This site asks a binder to cover a helical surface whose chemistry changes along its length. Lysine, histidine and asparagines at one end need polar partners if they are to give up their water. Farther along, small alanines lie among larger nonpolar side chains, bordered by a glutamate and a tyrosine. The target is a signal transduction histidine kinase dimerisation/phosphoacceptor domain-containing protein, and the binder is a 115-residue nanobody.

Target sequence: MSDAGRQRKSRTASDAGRSISHDELAQLQKKFSEIKHSINNALAVMMALSEMSQRRPDYAEKLATNVLTKAPQIVSSLQEFTQALNEKAGITPEGVADPGR

Starting design: QLQLVESGGGLVQAGGSMRLSCAASRNIRYDITGWHRQAPGKQRELVAKIWLGATDYADSVKGRFTISRDNTKNTVYLQMNSLKVEDTAVYYCAARDVVFEEDYWGQGTQVTVSS

This is the structural model for those sequences.
Amino acid sequence: MSDAGRQRKSRTASDAGRSISHDELAQLQKKFSEIKHSINNALAVMMALSEMSQRRPDYAEKLATNVLTKAPQIVSSLQEFTQALNEKAGITPEGVADPGR
Amino acid sequence: QLQLVESGGGLVQAGGSMRLSCAASRNIRYDITGWHRQAPGKQRELVAKIWLGATDYADSVKGRFTISRDNTKNTVYLQMNSLKVEDTAVYYCAARDVVFEEDYWGQGTQVTVSS
């Protein structure tokens, strides 16, 4: 049974590069909080305009403009967060260490 | 436009409780809503806010005050417990329309906590 513990191997360089510090985790948490707030604001505006346009059709253009503006901002915010996560986890095009295909 | 009307203020003894109400003239489901207060000689400060179900409180009132909202009545509440003399202020209901980026304020209601 103790032989199972002897299978503990030294970490590869790629495994060691995936540690995250308390400070790095705090930075990610702060970034996520900022992104969550931005997304919630965009969604609240879109939902409010959707309800308004059901009662007053003249809000339909404002709704359409808002969706076309806010949806790309949501996508961009998620992409920024994903890149921040990949950077901390060592997963970038360069972080795959030139996968050699 | 949005009108906000506060009620429930008055005189209360320290350690007592009081509930403020703020009636809105339209649906405030997506608005940022809350309470600010201004004591004599002080700047107006945020007390509590509620937005999309999430709440936020000033440190000085955490654990004593509770904000809530009844969307069917378009009303925001501030339950104030364990009141202190330092809580004496004019309390203002506030709302931010996130669509038009406009702020709306009530006229304020006086809360006086006697020792």

All structures and outcomes here are computed, with a structure prediction rather than an assay deciding each comparison. Residues are numbered sequentially along each chain, not by an antibody scheme, and all edits are in the binder.

## Variant 1: Y30R

Against the target, the Y30R variant is predicted to perform worse than the starting design. The edit trades an aromatic ring in the CDR1 loop for a flexible, positively charged side chain. Neither design can be placed reliably on the target, so contacts cannot explain the difference.

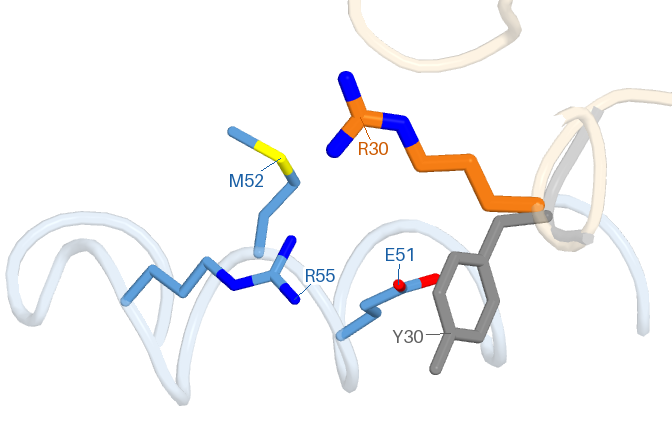
Y30R near target E51, M52 and R55, with the old binder laid onto the new pose, the old side chain gray, the new one orange and target residues blue. Throughout, dashed lines are the polar contacts of just the one model drawn; the text counts only contacts that most of the models share.

## Variant 2: Y30L

After Y30L, the binder is expected to lose affinity relative to the start. Leucine keeps the position hydrophobic but lacks tyrosine's ring and hydroxyl. The binding geometry is again uncertain, though the result suggests that nonpolar character alone does not replace tyrosine.

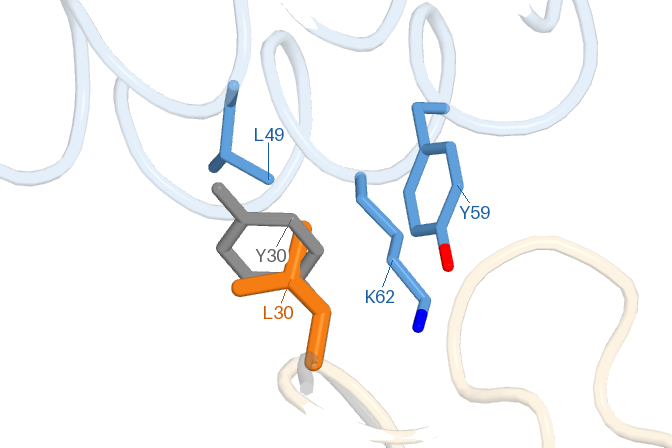
Y30L with target L49, Y59 and K62, the old binder laid onto the new pose.

## Variant 3: Y30K

Consider Y30K. It is predicted to hurt binding compared with the start. Like arginine, lysine puts a positive charge where the ring was, but without a dependable structure the loss cannot be traced to any target residue. Y30 stays.

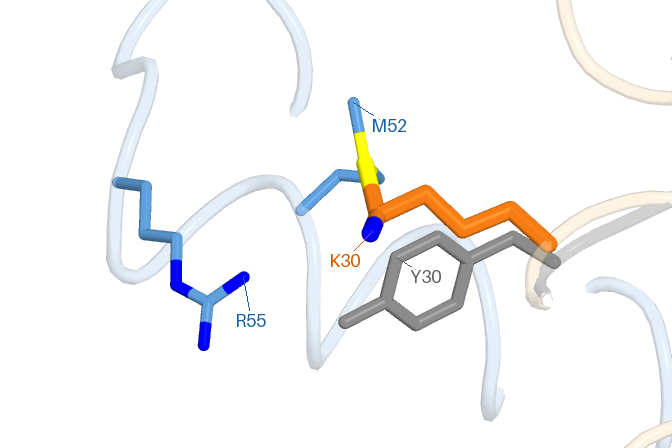
Y30K with target M52 and R55, the old binder laid onto the new pose.

## Variant 4: R29V/Y30W

Built from the starting design, R29V/Y30W is the weaker binder in the prediction. CDR1 loses a positive charge and gains a larger ring, and its placement remains unresolved. The effects of the two edits cannot be separated, and the start is still the best design so far.

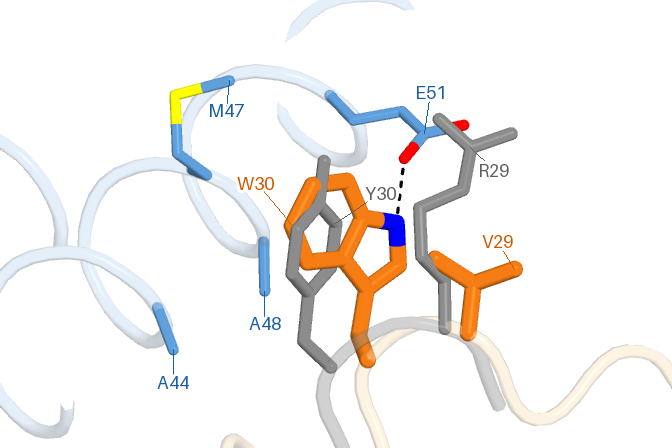
R29V/Y30W with target A44, M47, A48 and E51.

## Variant 5: W51L

The W51L variant is predicted to perform far better than the start. The nanobody now takes up a defined position, with L51 in CDR2 resting against target N40, N41 and A44. Around it, binder Y30 lies over target M47, A48 and E51, while CDR3 covers nonpolar residues including target V45 and L49.

The old tryptophan has no trustworthy contacts to compare. A plausible inference is that its rigid indole is too bulky to fit against the helix, whereas leucine lets the neighboring loops close in. W51L is carried forward.

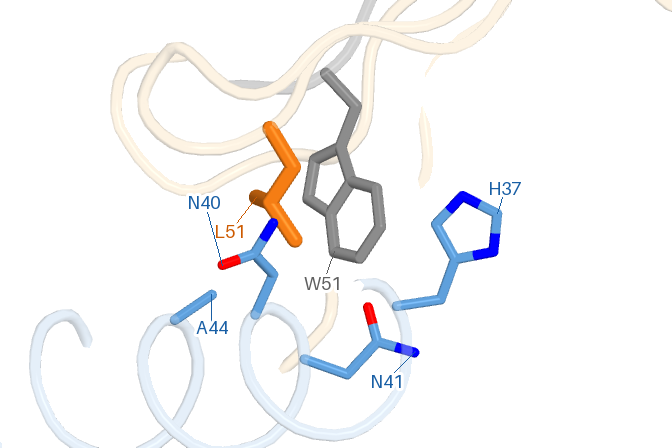
W51L with target H37, N40, N41 and A44.

## Variant 6: I32T/V98W

After I32T/V98W, the binder shows a large loss of predicted affinity relative to the W51L design. Before the edits, I32 in CDR1 only grazes target N41, and V98 in CDR3 sits against target A44 and V45. Afterward there is no reliable binding geometry. Tryptophan may overfill the space next to the helix, although the more polar threonine could also contribute.

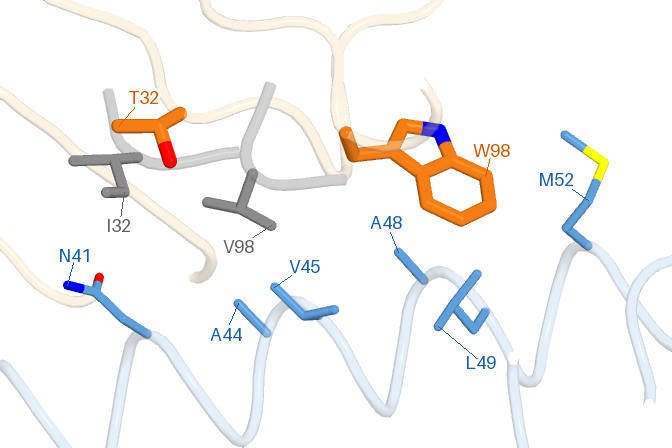
I32T/V98W with target N41, A44, V45, A48, L49 and M52.

## Variant 7: Y30K/A54W

Take Y30K/A54W next. The pair greatly hurts modelled binding compared with the W51L design. In that design, Y30 covers target M47, A48 and E51 and hydrogen bonds to E51, while A54 in CDR2 touches target K36. The variant cannot be positioned with confidence. Lysine could in principle pair with E51, but it lacks the ring's broad surface, and tryptophan may crowd K36. Either edit could be responsible.

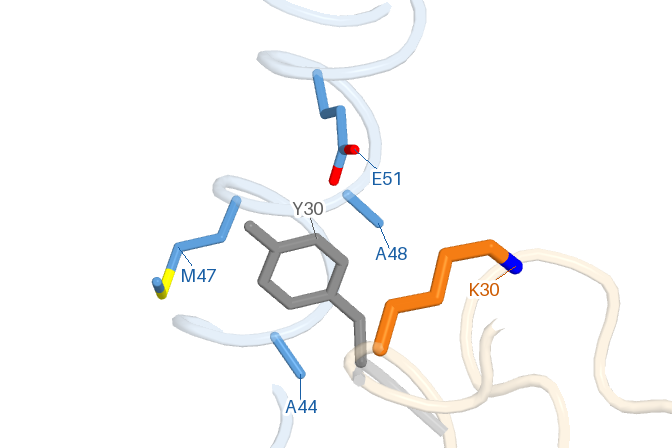
Y30K with target A44, M47, A48 and E51, the variant laid onto the earlier design's pose.

## Variant 8: Y30N/I32T

Y30N/I32T, built from the W51L design, is computed to be the weaker binder. N30 keeps the hydrogen bond to target E51 and the contact with A48, but no longer reaches M47. T32 makes no consistent contact, where isoleucine brushed target N41.

Elsewhere, binder L52 gains contact with target N40, and binder F100 with target Y59. However, the hydrogen bonds from the binder's T55 backbone to target K36 and from binder D56 to target H37 disappear. Keeping a polar partner for E51 is apparently not enough to offset these losses, and neither edit is kept.

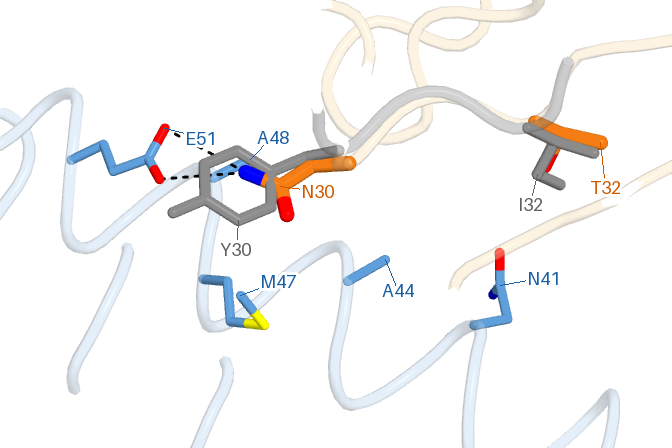
Y30N/I32T with target N41, A44, M47, A48 and E51.

## Variant 9: D56Y/V99W

Against the target, D56Y/V99W is predicted to perform far worse than the best design so far. Beforehand, D56 in CDR2 lies against target H37 and hydrogen bonds to it, and V99 in CDR3 meets target L49 and M52. With both replaced by large aromatics, no dependable arrangement emerges. Loss of the carboxylate, crowding at the nonpolar patch, or both could account for this.

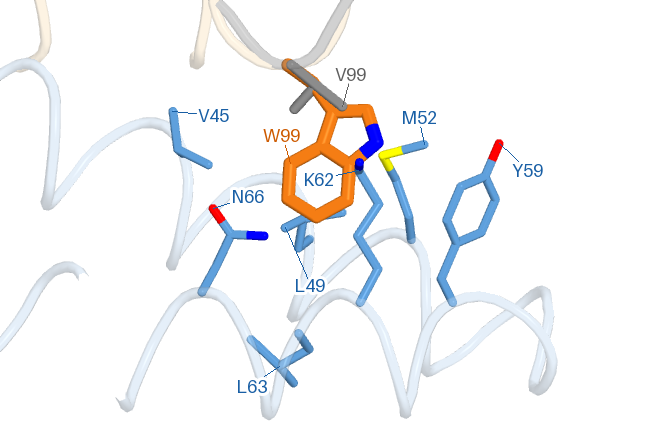
V99W with target V45, L49, M52 and Y59, the variant laid onto the earlier design's pose.

## Variant 10: L51R/L52M

After L51R/L52M, the binder is expected to have lower affinity than the W51L design. R51 hydrogen bonds to target N41 but gives up leucine's fit against N40, N41 and A44. M52 touches target L43, A44 and M47, just as L52 does.

Binder F100 gains contact with target Y59, while the T55 backbone bond to target K36 and the close fit of D56 against target H37 are lost. The contacts point to arginine as the likelier cost, perhaps because a charge is hard to bury here, but no variant isolates it.

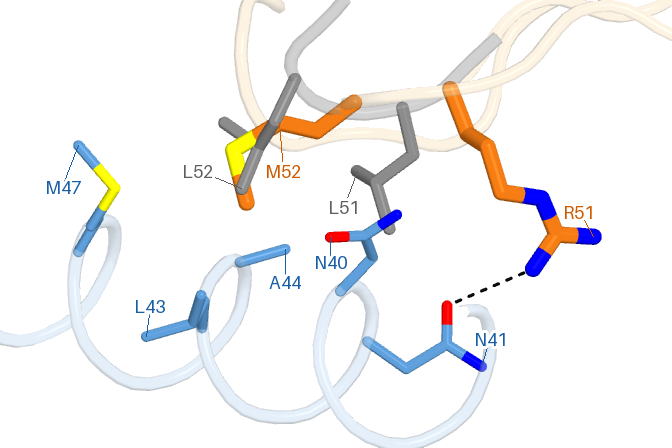
L51R/L52M with target N40, N41, L43, A44 and M47.

## Variant 11: A54N

Now consider A54N. It leaves predicted binding about where the W51L design has it. Asparagine retains alanine's contact with target K36 and extends to N40, and the binder's L51 backbone gains a hydrogen bond to N40. In exchange, the T55 backbone bond to target K36 and the D56 bond to target H37 are lost. The gains and losses seem to cancel, and the edit is not kept.

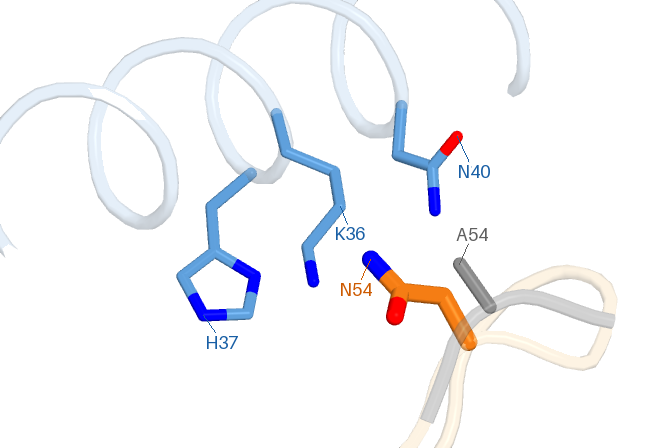
A54N with target K36, H37 and N40.

## Variant 12: A54D

Built from the W51L design, the A54D variant is predicted to be the stronger binder. Aspartate stays against target K36, now forming a salt bridge with it, and hydrogen bonds to target N40. The binder's T55 backbone bond to K36 is lost, but D56 keeps its bond to H37.

Asparagine is nearly the same size and brings no gain, so the negative charge is the likely advantage. A54D joins W51L in the best design so far.

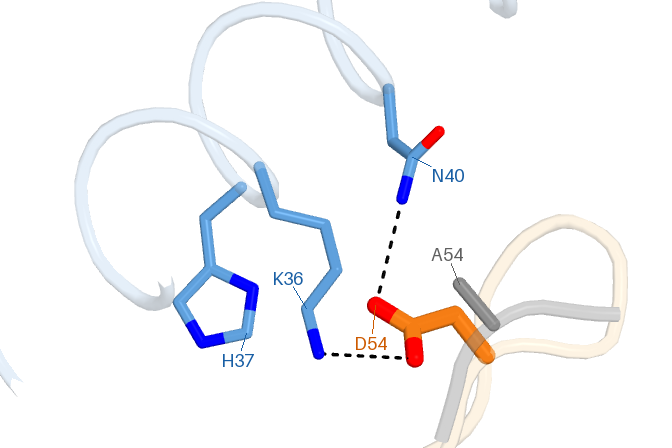
A54D with target K36, H37 and N40.

## Variant 13: V98L/D103Y

The V98L/D103Y variant is modelled to perform better than the W51L/A54D design. Where V98 touches target A44 and V45, the longer leucine lies against N41. Position 103, also in CDR3, has no persistent target contact as either aspartate or tyrosine, so any effect there is presumably indirect. This comparison alone cannot divide the credit, and both edits are carried forward.

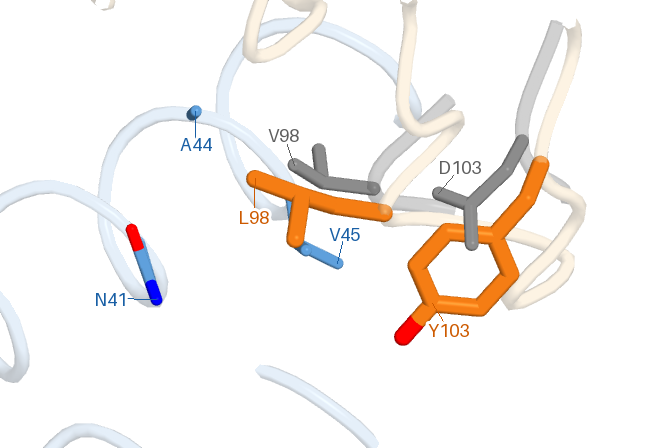
V98L/D103Y with target N41, A44 and V45.

## Variant 14: K49Q

After K49Q, predicted affinity is on par with the best design so far. Neither lysine nor glutamine at this CDR2 position engages the target consistently, which probably explains why removing the charge matters little. K49 stays.

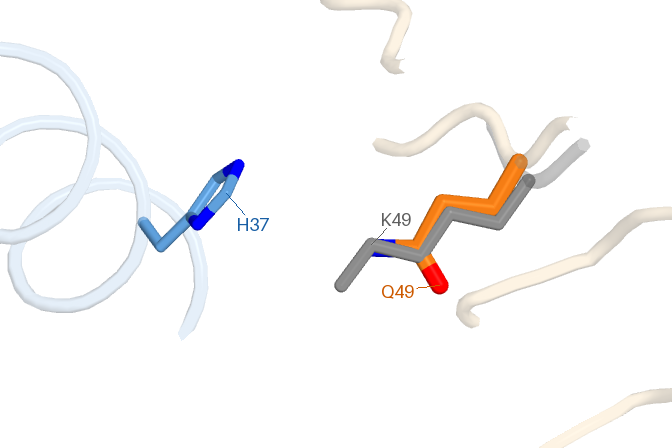
K49Q with target H37.

## Variant 15: F100Y

Turn to F100Y. It makes little difference to computed binding relative to the best design so far. F100 in CDR3 rests on target M52 and Y59, whereas tyrosine hydrogen bonds to Y59 instead. The polar bond appears to be worth about as much as the nonpolar contact it replaces, and F100 is retained.

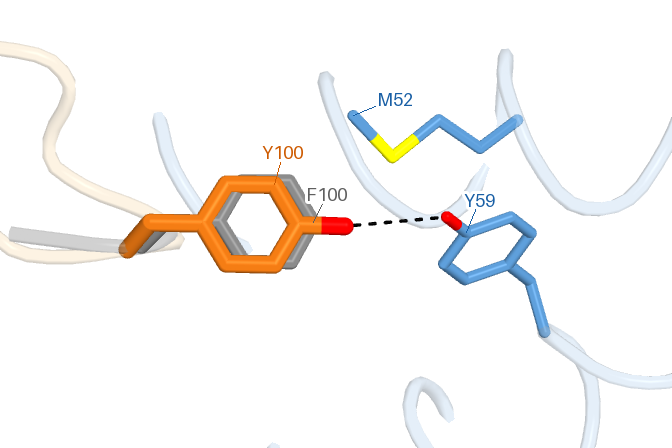
F100Y with target M52 and Y59.

## Variant 16: L98V

The L98V variant, built from the best design so far, is the weaker binder by prediction. Valine returns to target A44 and V45 and gives up N41. Binder L52 gains contact with target L43, but D56 loses its hydrogen bond to target H37 and V99 loses contact with target V45.

Because Y103 remains, this comparison isolates position 98 and favors leucine, perhaps because its reach seats the surrounding loops better. Whether D103Y adds anything is unresolved, and L98 stays.

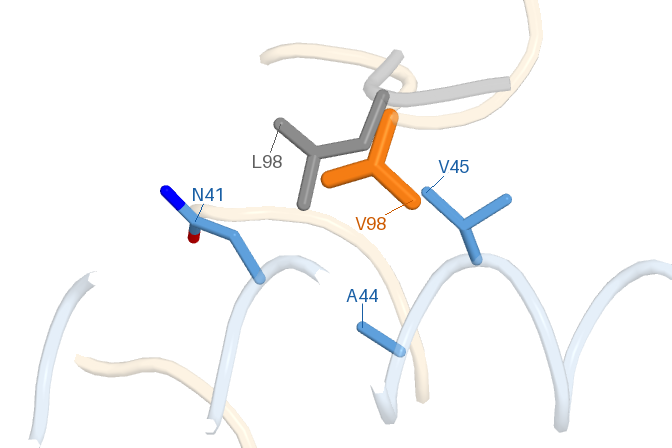
L98V with target N41, A44 and V45.

## The overall best design

The best design of the series is W51L/A54D/V98L/D103Y. It is predicted to bind far better than the start, with moderate confidence in the modelled interface.

Final sequence: QLQLVESGGGLVQAGGSMRLSCAASRNIRYDITGWHRQAPGKQRELVAKILLGDTDYADSVKGRFTISRDNTKNTVYLQMNSLKVEDTAVYYCAARDLVFEEYYWGQGTQVTVSS

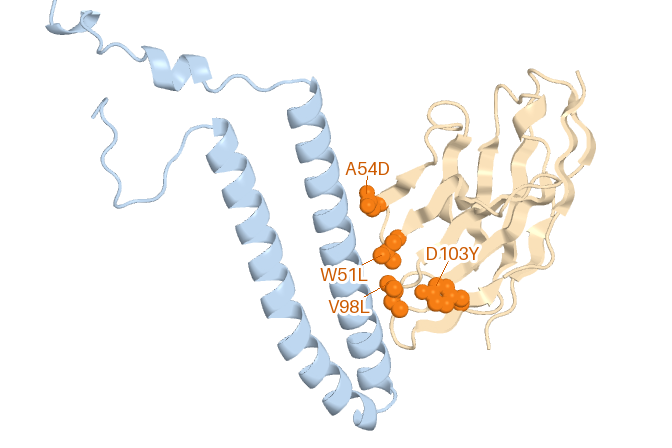
The whole final complex, with the target pale blue, the binder pale orange and the side chains that differ from the start as orange spheres.

## What this target wants

At the center of the site, the predictions favor medium-sized aliphatic side chains. Binder L51 fits against target N40, N41 and A44, L52 against A44 and M47, and L98 against N41. Size appears to matter in both directions, since leucine ranks far above tryptophan at 51 and above valine at 98.

At the polar end, they favor short acidic residues, with binder D54 paired to target K36 and D56 hydrogen bonded to H37. Toward the other end, binder R29 forms a salt bridge with target E51, Y30 covers M47 and A48, V99 meets V45 and L49, and F100 lies on M52 and Y59. Tyrosine serves about equally well at 100. The support for binder R29, L52, D56 and V99 is less direct, because none is edited alone.

The predictions argue against tryptophan at binder position 51 and against replacing Y30, as every variant that does so ranks lower. Tryptophan at 54, 98 or 99 and arginine at 51 also warrant caution, although each appears only alongside another edit.